# Varying a minibinder against RecX

The target is the regulatory protein RecX from Tolumonas.

Target sequence: MSLSANKKSVSPLAKVLKLLARRDHSVSELTLKLKPFYSGSEIDDVIERCLRENWLNDARFAESYIRSRSSSGYGPRRIAMELQQKGVASETIRLALREANIDWQALLLWLLERRRPLPEEPAERFKLQNMLLRRGFSPDLIQRCFFSTEI

Starting binder sequence: MPRRSREERRRAKLALLEDARDFLRDARIDMRVARRLGDREEYRAHAEFARNTRAYIRRLRAELAEIEAEG

Computed backbone of the complex, before any changes:
Amino acid sequence: MSLSANKKSVSPLAKVLKLLARRDHSVSELTLKLKPFYSGSEIDDVIERCLRENWLNDARFAESYIRSRSSSGYGPRRIAMELQQKGVASETIRLALREANIDWQALLLWLLERRRPLPEEPAERFKLQNMLLRRGFSPDLIQRCFFSTEI
Amino acid sequence: MPRRSREERRRAKLALLEDARDFLRDARIDMRVARRLGDREEYRAHAEFARNTRAYIRRLRAELAEIEAEG
């Protein structure tokens, strides 16, 4: 057993396949995980191969990420920020959010139902609205859900 | 980097940086709330998001410095 075998015996492809077997990745996520072990040209080659084989696809990654995070109660602004951090292009994020066709109002109303009765006091209402903002819901949507039409 | 899109790239990065700073401030609030409630799992999730956001801010700042050095 060689002490240096770990540095050279694992091909970039073998490393990638092991990482992808655990979960999907964005291109940028996978690239950052490969940088400690391989040269820039080796990384470029294996990433190019992954793209051709459709083992990496940022649009697919974003779609899955959006569905998972929205199911956990996060709004589109937070999800977009998380995808930006993962290196997904802004245009890709925008399209994936649109195509997900998530009813953000229904999701927010579902979250509010779990917190009934809603606070009437201004200070407590402000705290709840700020929590929803931090979860990534827009001010306009929050306002609509607190003052939804009751006819 | 195309000279023609330099100002567009700069403006876009500044907008992302402002947004990331807001999210970082909010994540720190969420960590305090989670700690006071004794919710260790929620605290770890917010702490991870805060770490990722700080790393993203550093990347955005480095990219902005590169764009500005093109002038």

Nothing here was measured in a laboratory: all structures and effects on binding are computed predictions.

## Around target Met81 and Arg134

Q: Phe49, on the binder's second helix, packs against target Arg78, Met81 and Glu82. Does F49N reduce predicted affinity relative to the starting design, the first incumbent?

A: Yes, sharply, and no reliable pose emerges. A small, polar asparagine probably cannot replace a ring lying across methionine and the hydrocarbon stems of charged side chains.

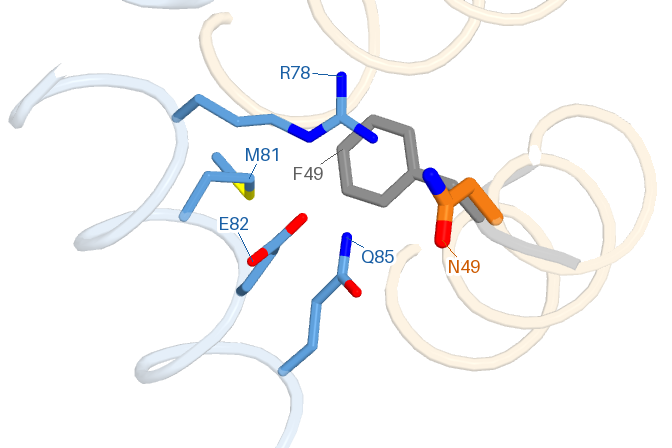
F49N laid onto the earlier pose near Arg78, Met81, Glu82 and Gln85, with the old side chain gray, the new one orange and target residues blue. Only one of the repeated predictions is pictured each time, with dashes for its possible hydrogen bonds; the text goes by what most predictions agree on, which may be fewer bonds.

Q: Asp30, on the binder's first helix, rests against target Arg134 and forms a salt bridge with it. Is the D30W variant predicted to outperform the incumbent at binding?

A: No, it falls far short, and its placement is uncertain. Tryptophan removes the negative charge and adds bulk, either of which could upset the pairing with arginine.

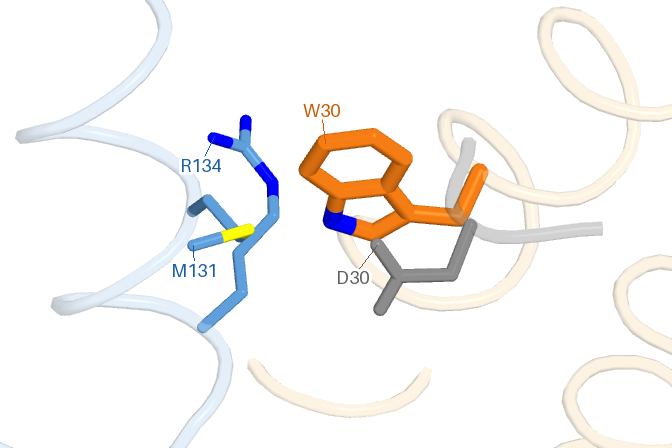
D30W beside target Met131 and Arg134.

Q: The binder's Phe23, on the first helix, lies against target Arg77, Arg78 and Met81. Is F23M an improvement in modelled binding?

A: No, it is a large step backward, with no trustworthy pose. Methionine is hydrophobic too, so the site may need the flat, rigid face of a ring.

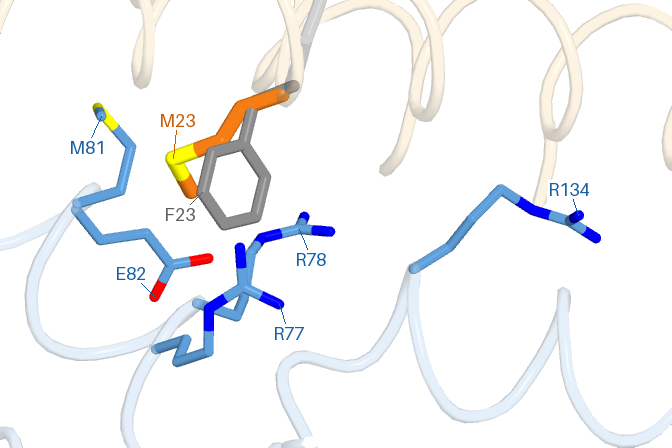
F23M laid onto the earlier pose near target Arg77, Arg78, Met81, Glu82 and Arg134.

Q: The binder's Ile29 packs against target Arg134, Asn52 grazes Gln85, and Tyr56 covers Met81, Gln84 and Gln85. Do I29M, N52Y and Y56I together reduce predicted affinity?

A: Yes, greatly, and the complex cannot be modelled with confidence. Losing the ring at 56 is one plausible cause, but the substitutions cannot be judged separately.

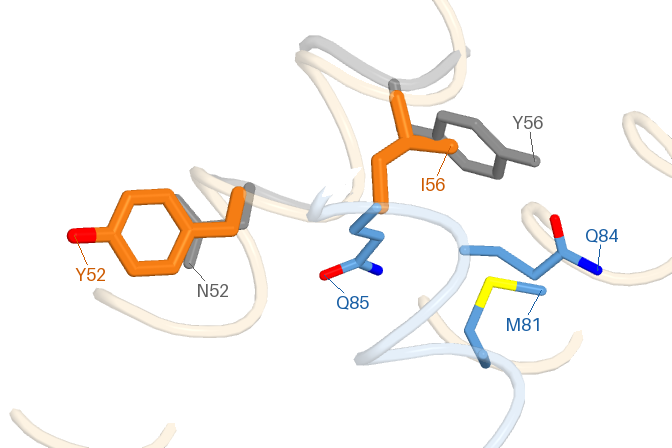
Y56I and N52Y laid onto the earlier pose near target Met81, Gln84 and Gln85.

Q: The binder's Phe49 still sits on target Arg78, Met81 and Glu82. Does the F49Q variant outperform the incumbent in predicted binding?

A: No, it does far worse and has no dependable pose. Glutamine reaches farther than asparagine yet fares badly too, suggesting that a polar amide cannot stand in for the ring.

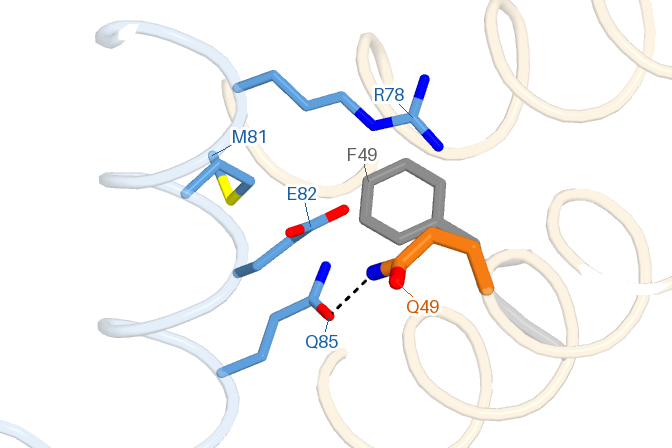
F49Q with target Arg78, Met81, Glu82 and Gln85.

## The first helix, facing Arg77 and Arg134

Q: The binder's Asp19 forms a salt bridge with target Arg77 and packs against Met81. Is D19E a predicted improvement?

A: Yes, and it becomes the incumbent. Glu19 keeps the Met81 contact but shows no steady salt bridge in this model, so the contacts do not explain the gain. Glutamate's greater liking for helices may contribute.

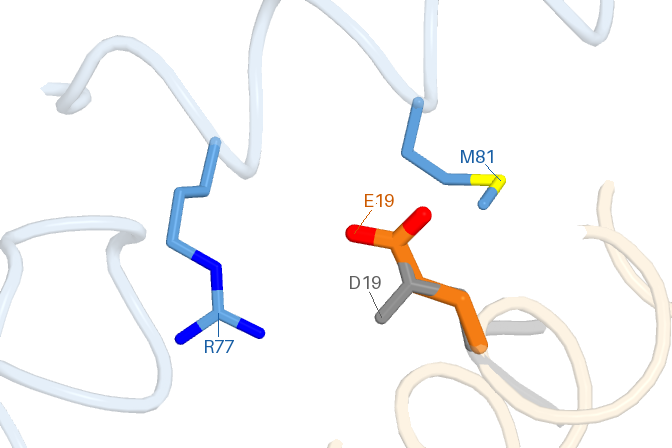
D19E beside target Arg77 and Met81.

Q: The binder's Ile29 leans on target Arg134. Does I29L reduce the expected affinity?

A: Yes, it does. Leu29 has no lasting contact with the target, and although Glu19 now pairs with Arg77, that does not compensate. Isoleucine branches closer to the backbone, which may put its carbons where Arg134 can meet them.

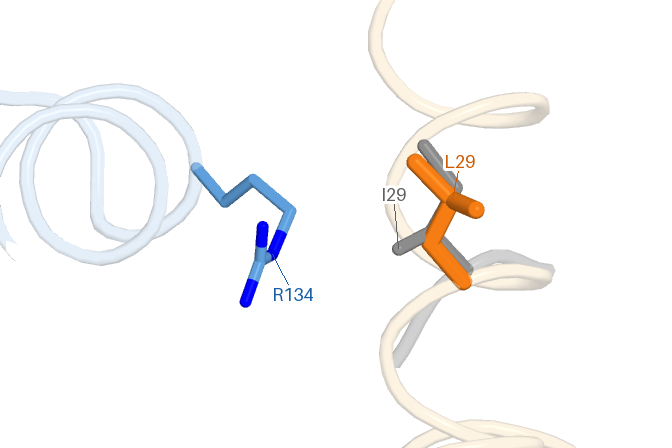
I29L near target Arg134.

Q: In the incumbent, Glu19 packs against target Met81. Is the E19K variant computed to bind better?

A: No, far worse, and no convincing pose is found. The reversal puts a positive charge near target Arg77, where repulsion is likely.

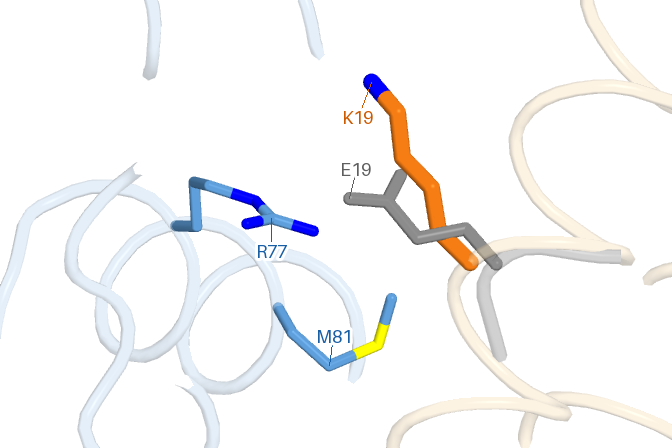
E19K with target Arg77 and Met81.

Q: The binder's Asp22 makes no consistent contact with the target. Is D22E an improvement in predicted binding?

A: Yes, and it is carried forward. Glu22 forms a salt bridge with target Arg77, presumably through its extra reach, and Glu19 pairs with that arginine too. The contacts alone cannot show whether either bridge causes the gain.

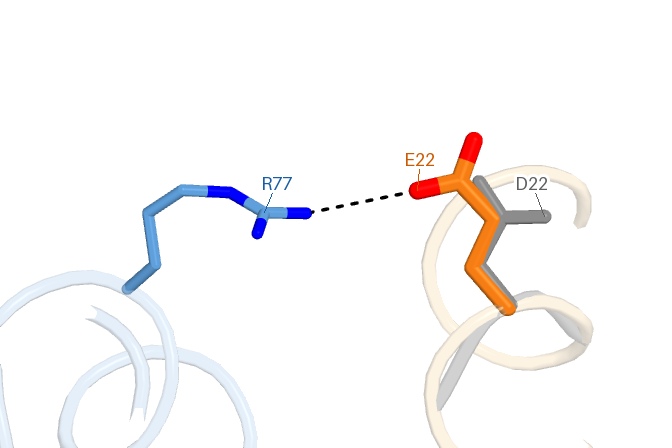
D22E beside target Arg77.

## The aromatic contacts and their neighbours

Q: Tyr56, on the binder's second helix, packs against target Met81, Gln84 and Gln85. Does Y56H reduce predicted affinity?

A: Yes, by a wide margin. His56 still meets the glutamines but loses Met81. A smaller, more polar ring is probably a poor cover for the methionine.

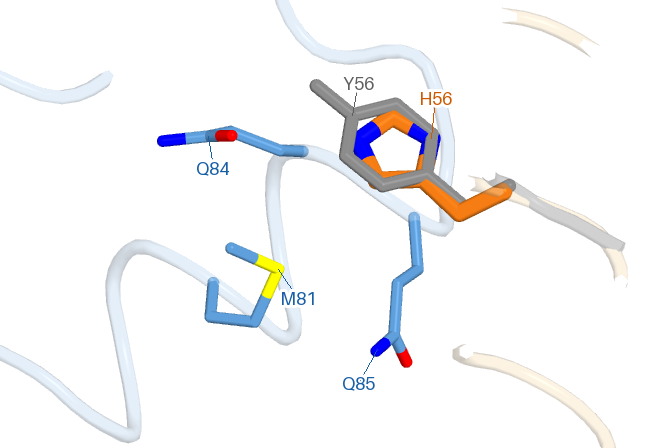
Y56H with target Met81, Gln84 and Gln85.

Q: The binder's Phe23 contacts target Arg77, Arg78 and Met81, while Asp26 and Asp30 rest on Arg134, Asp30 through a salt bridge. Does a variant with F23H, D26N and D30G outperform the incumbent in modelled binding?

A: No, it underperforms badly, with no reliable placement. It gives up both a nonpolar ring and the acids beside Arg134, and the blame cannot be divided among them.

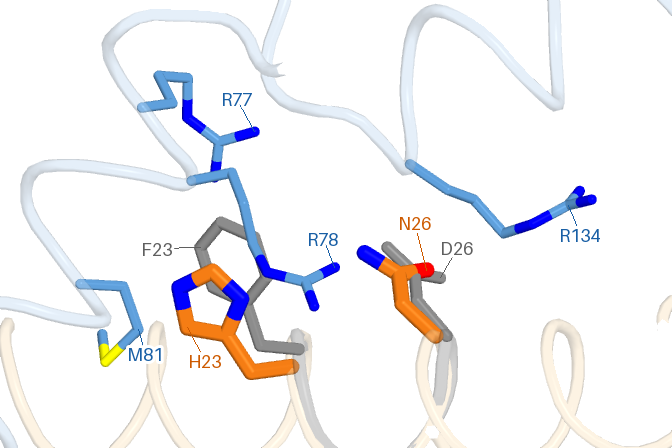
F23H and D26N laid onto the earlier pose near target Arg77, Arg78, Met81 and Arg134.

## The rim and the second helix

Q: Val33, on the binder's first helix, has no steady contact with the target. Is V33I a predicted improvement?

A: Yes, and it becomes the incumbent. Ile33 just brushes target Arg134. The added carbon may extend the nonpolar surface beside that arginine, though so light a contact is thin evidence.

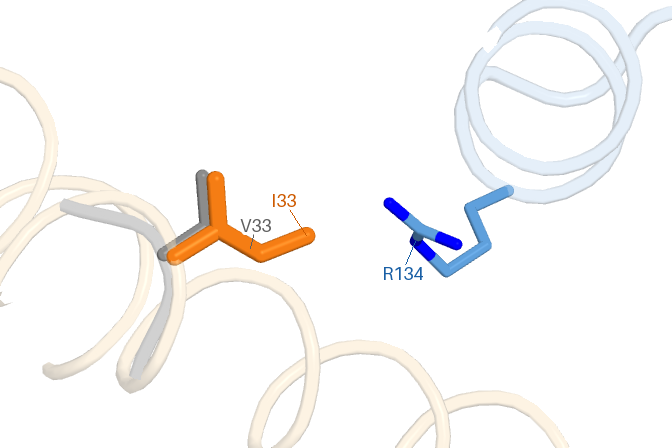
V33I near target Arg134.

Q: Arg61, on the binder's second helix, stays clear of the target. Does R61K reduce computed affinity?

A: No, it leaves it about as is, and the incumbent stays. Lys61 also makes no contact and keeps the charge, which probably explains the tolerance. Phe49 loses its contact with target Met81 at no evident cost.

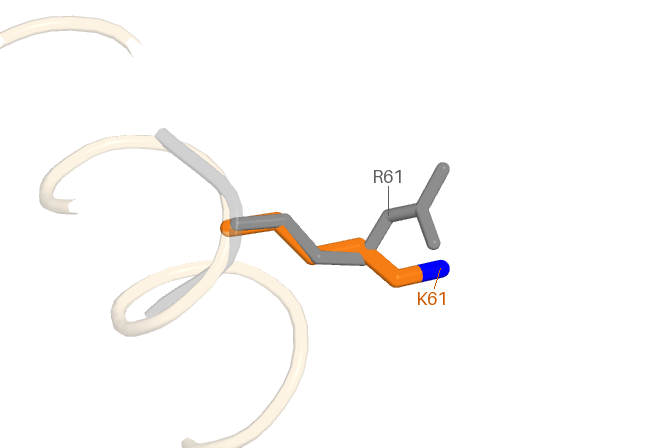
R61K, with no target residue close enough to be drawn.

Q: The binder's Leu16 packs against target Gln84, Ala20 against Met81, and Phe49 against Arg78, Met81, Glu82 and now Gln85. Is a variant with L16I, A20N and F49W predicted to outperform the incumbent?

A: No, it does much worse, and its pose is unresolved. A polar group at 20 or a larger ring at 49 could crowd Met81, but no substitution is isolated here.

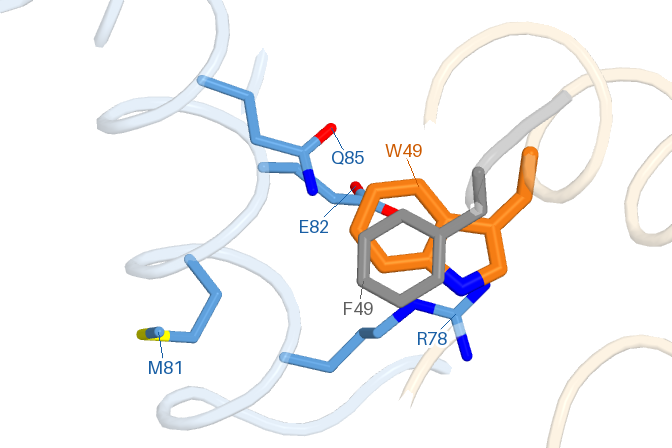
F49W with target Arg78, Met81, Glu82 and Gln85.

Q: The binder's Asn52 only skims target Gln85. Is N52V an improvement in expected binding?

A: No, it is a step backward. Val52 packs against Gln85, while Phe49 slips off Met81. That slip also accompanied the harmless R61K, so the contacts leave the decline unexplained.

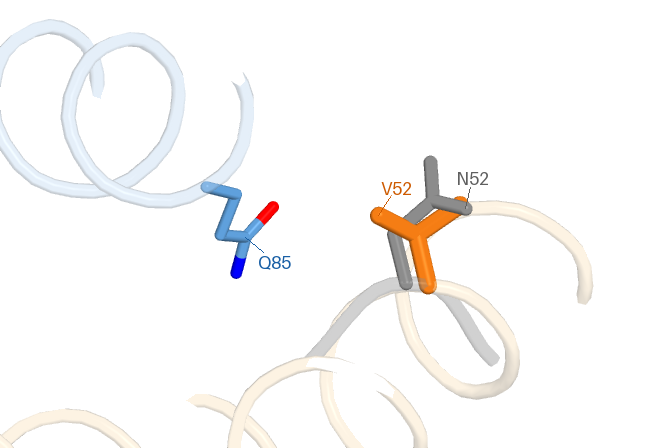
N52V beside target Gln85.

Q: The binder's Asp26 rests on target Arg134, and His46 has no steady partner. Tyr56 packs against Met81, Gln84 and Gln85, here also hydrogen bonding to Gln84. Do D26G, H46Q and Y56F reduce predicted affinity?

A: No, they raise it, and all three enter the incumbent. Gly26 barely reaches Arg134, Gln46 brushes target Tyr74 and Arg78, and Phe56 keeps the packing without the hydrogen bond. The tyrosine hydroxyl and the Asp26 side chain seem dispensable in this combination, but no single substitution can take the credit.

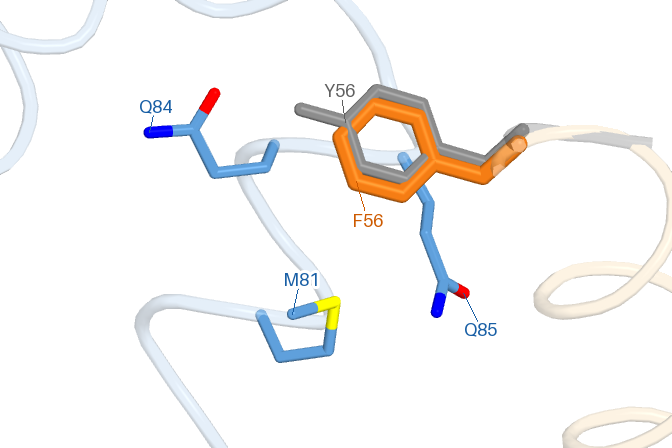
Y56F with target Met81, Gln84 and Gln85.

## The edge by Arg77 and the binder's outer surface

Q: The binder's Glu22 forms a salt bridge with target Arg77. Does the E22D variant outperform the incumbent in predicted binding?

A: No, they perform alike, and Glu22 stays. The shorter aspartate loses the bridge, so that pairing appears optional in this design, even though glutamate helped earlier.

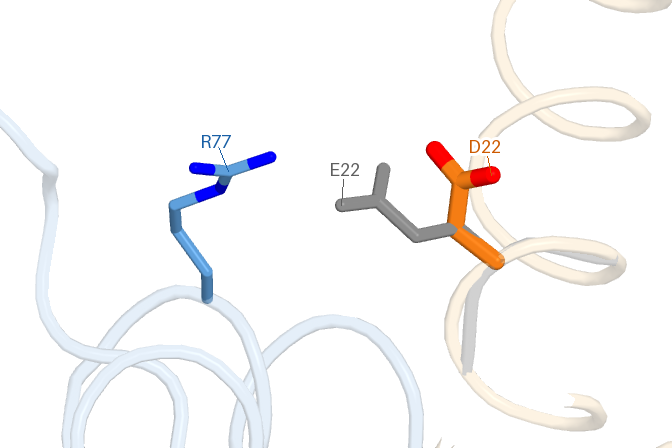
E22D near target Arg77.

Q: Ala62, on the binder's second helix, makes no lasting contact with the target. Is A62R a predicted improvement?

A: No, it is on par and is not kept. Arg62 finds no partner and probably faces solvent. The binder's Arg59 gains a hydrogen bond to the backbone of target Gln84, without apparent benefit.

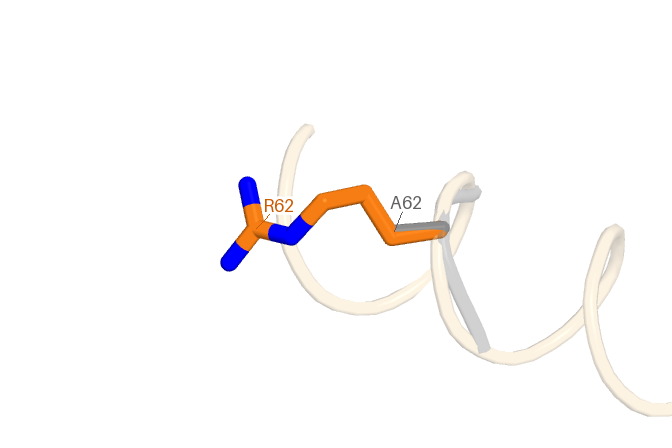
A62R, with no target residue near enough to be drawn.

## The overall best design

The best design carries D19E, D22E, D26G, V33I, H46Q and Y56F. It is predicted to bind far better than the starting design, and its interface is modelled with confidence.

Final sequence: MPRRSREERRRAKLALLEEAREFLRGARIDMRIARRLGDREEYRAQAEFARNTRAFIRRLRAELAEIEAEG

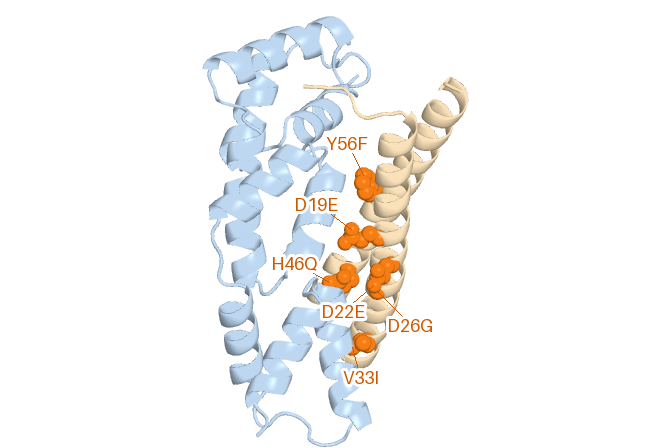
The whole final complex, with the target pale blue, the binder pale orange and side chains that differ from the start as orange spheres.

## What RecX wants from a binder

The predictions favor aromatic rings around target Met81 and its helical neighbours: phenylalanine at binder positions 23 and 49, and phenylalanine or tyrosine at 56. Leu16 and Ala20 add packing against Gln84 and Met81, while Thr53 and Arg59 hydrogen bond to Gln85, the latter to its backbone. The individual importance of those supporting residues is untested.

Near the target's arginines, the predictions favor acids with nonpolar support. Arg77 suits glutamate at binder position 19, with glutamate at 22 helpful in one design and replaceable by aspartate in another. Arg134 suits Asp30, flanked by isoleucines at 29 and 33. Positions 61 and 62, off the interface, tolerate the substitutions tried.

The predictions argue against methionine at 23, amides at 49, histidine at 56, a positive charge at 19 and tryptophan at 30. Even leucine at 29 or valine at 52 lowers modelled affinity, so a similar side chain or an added contact needs checking like any other change.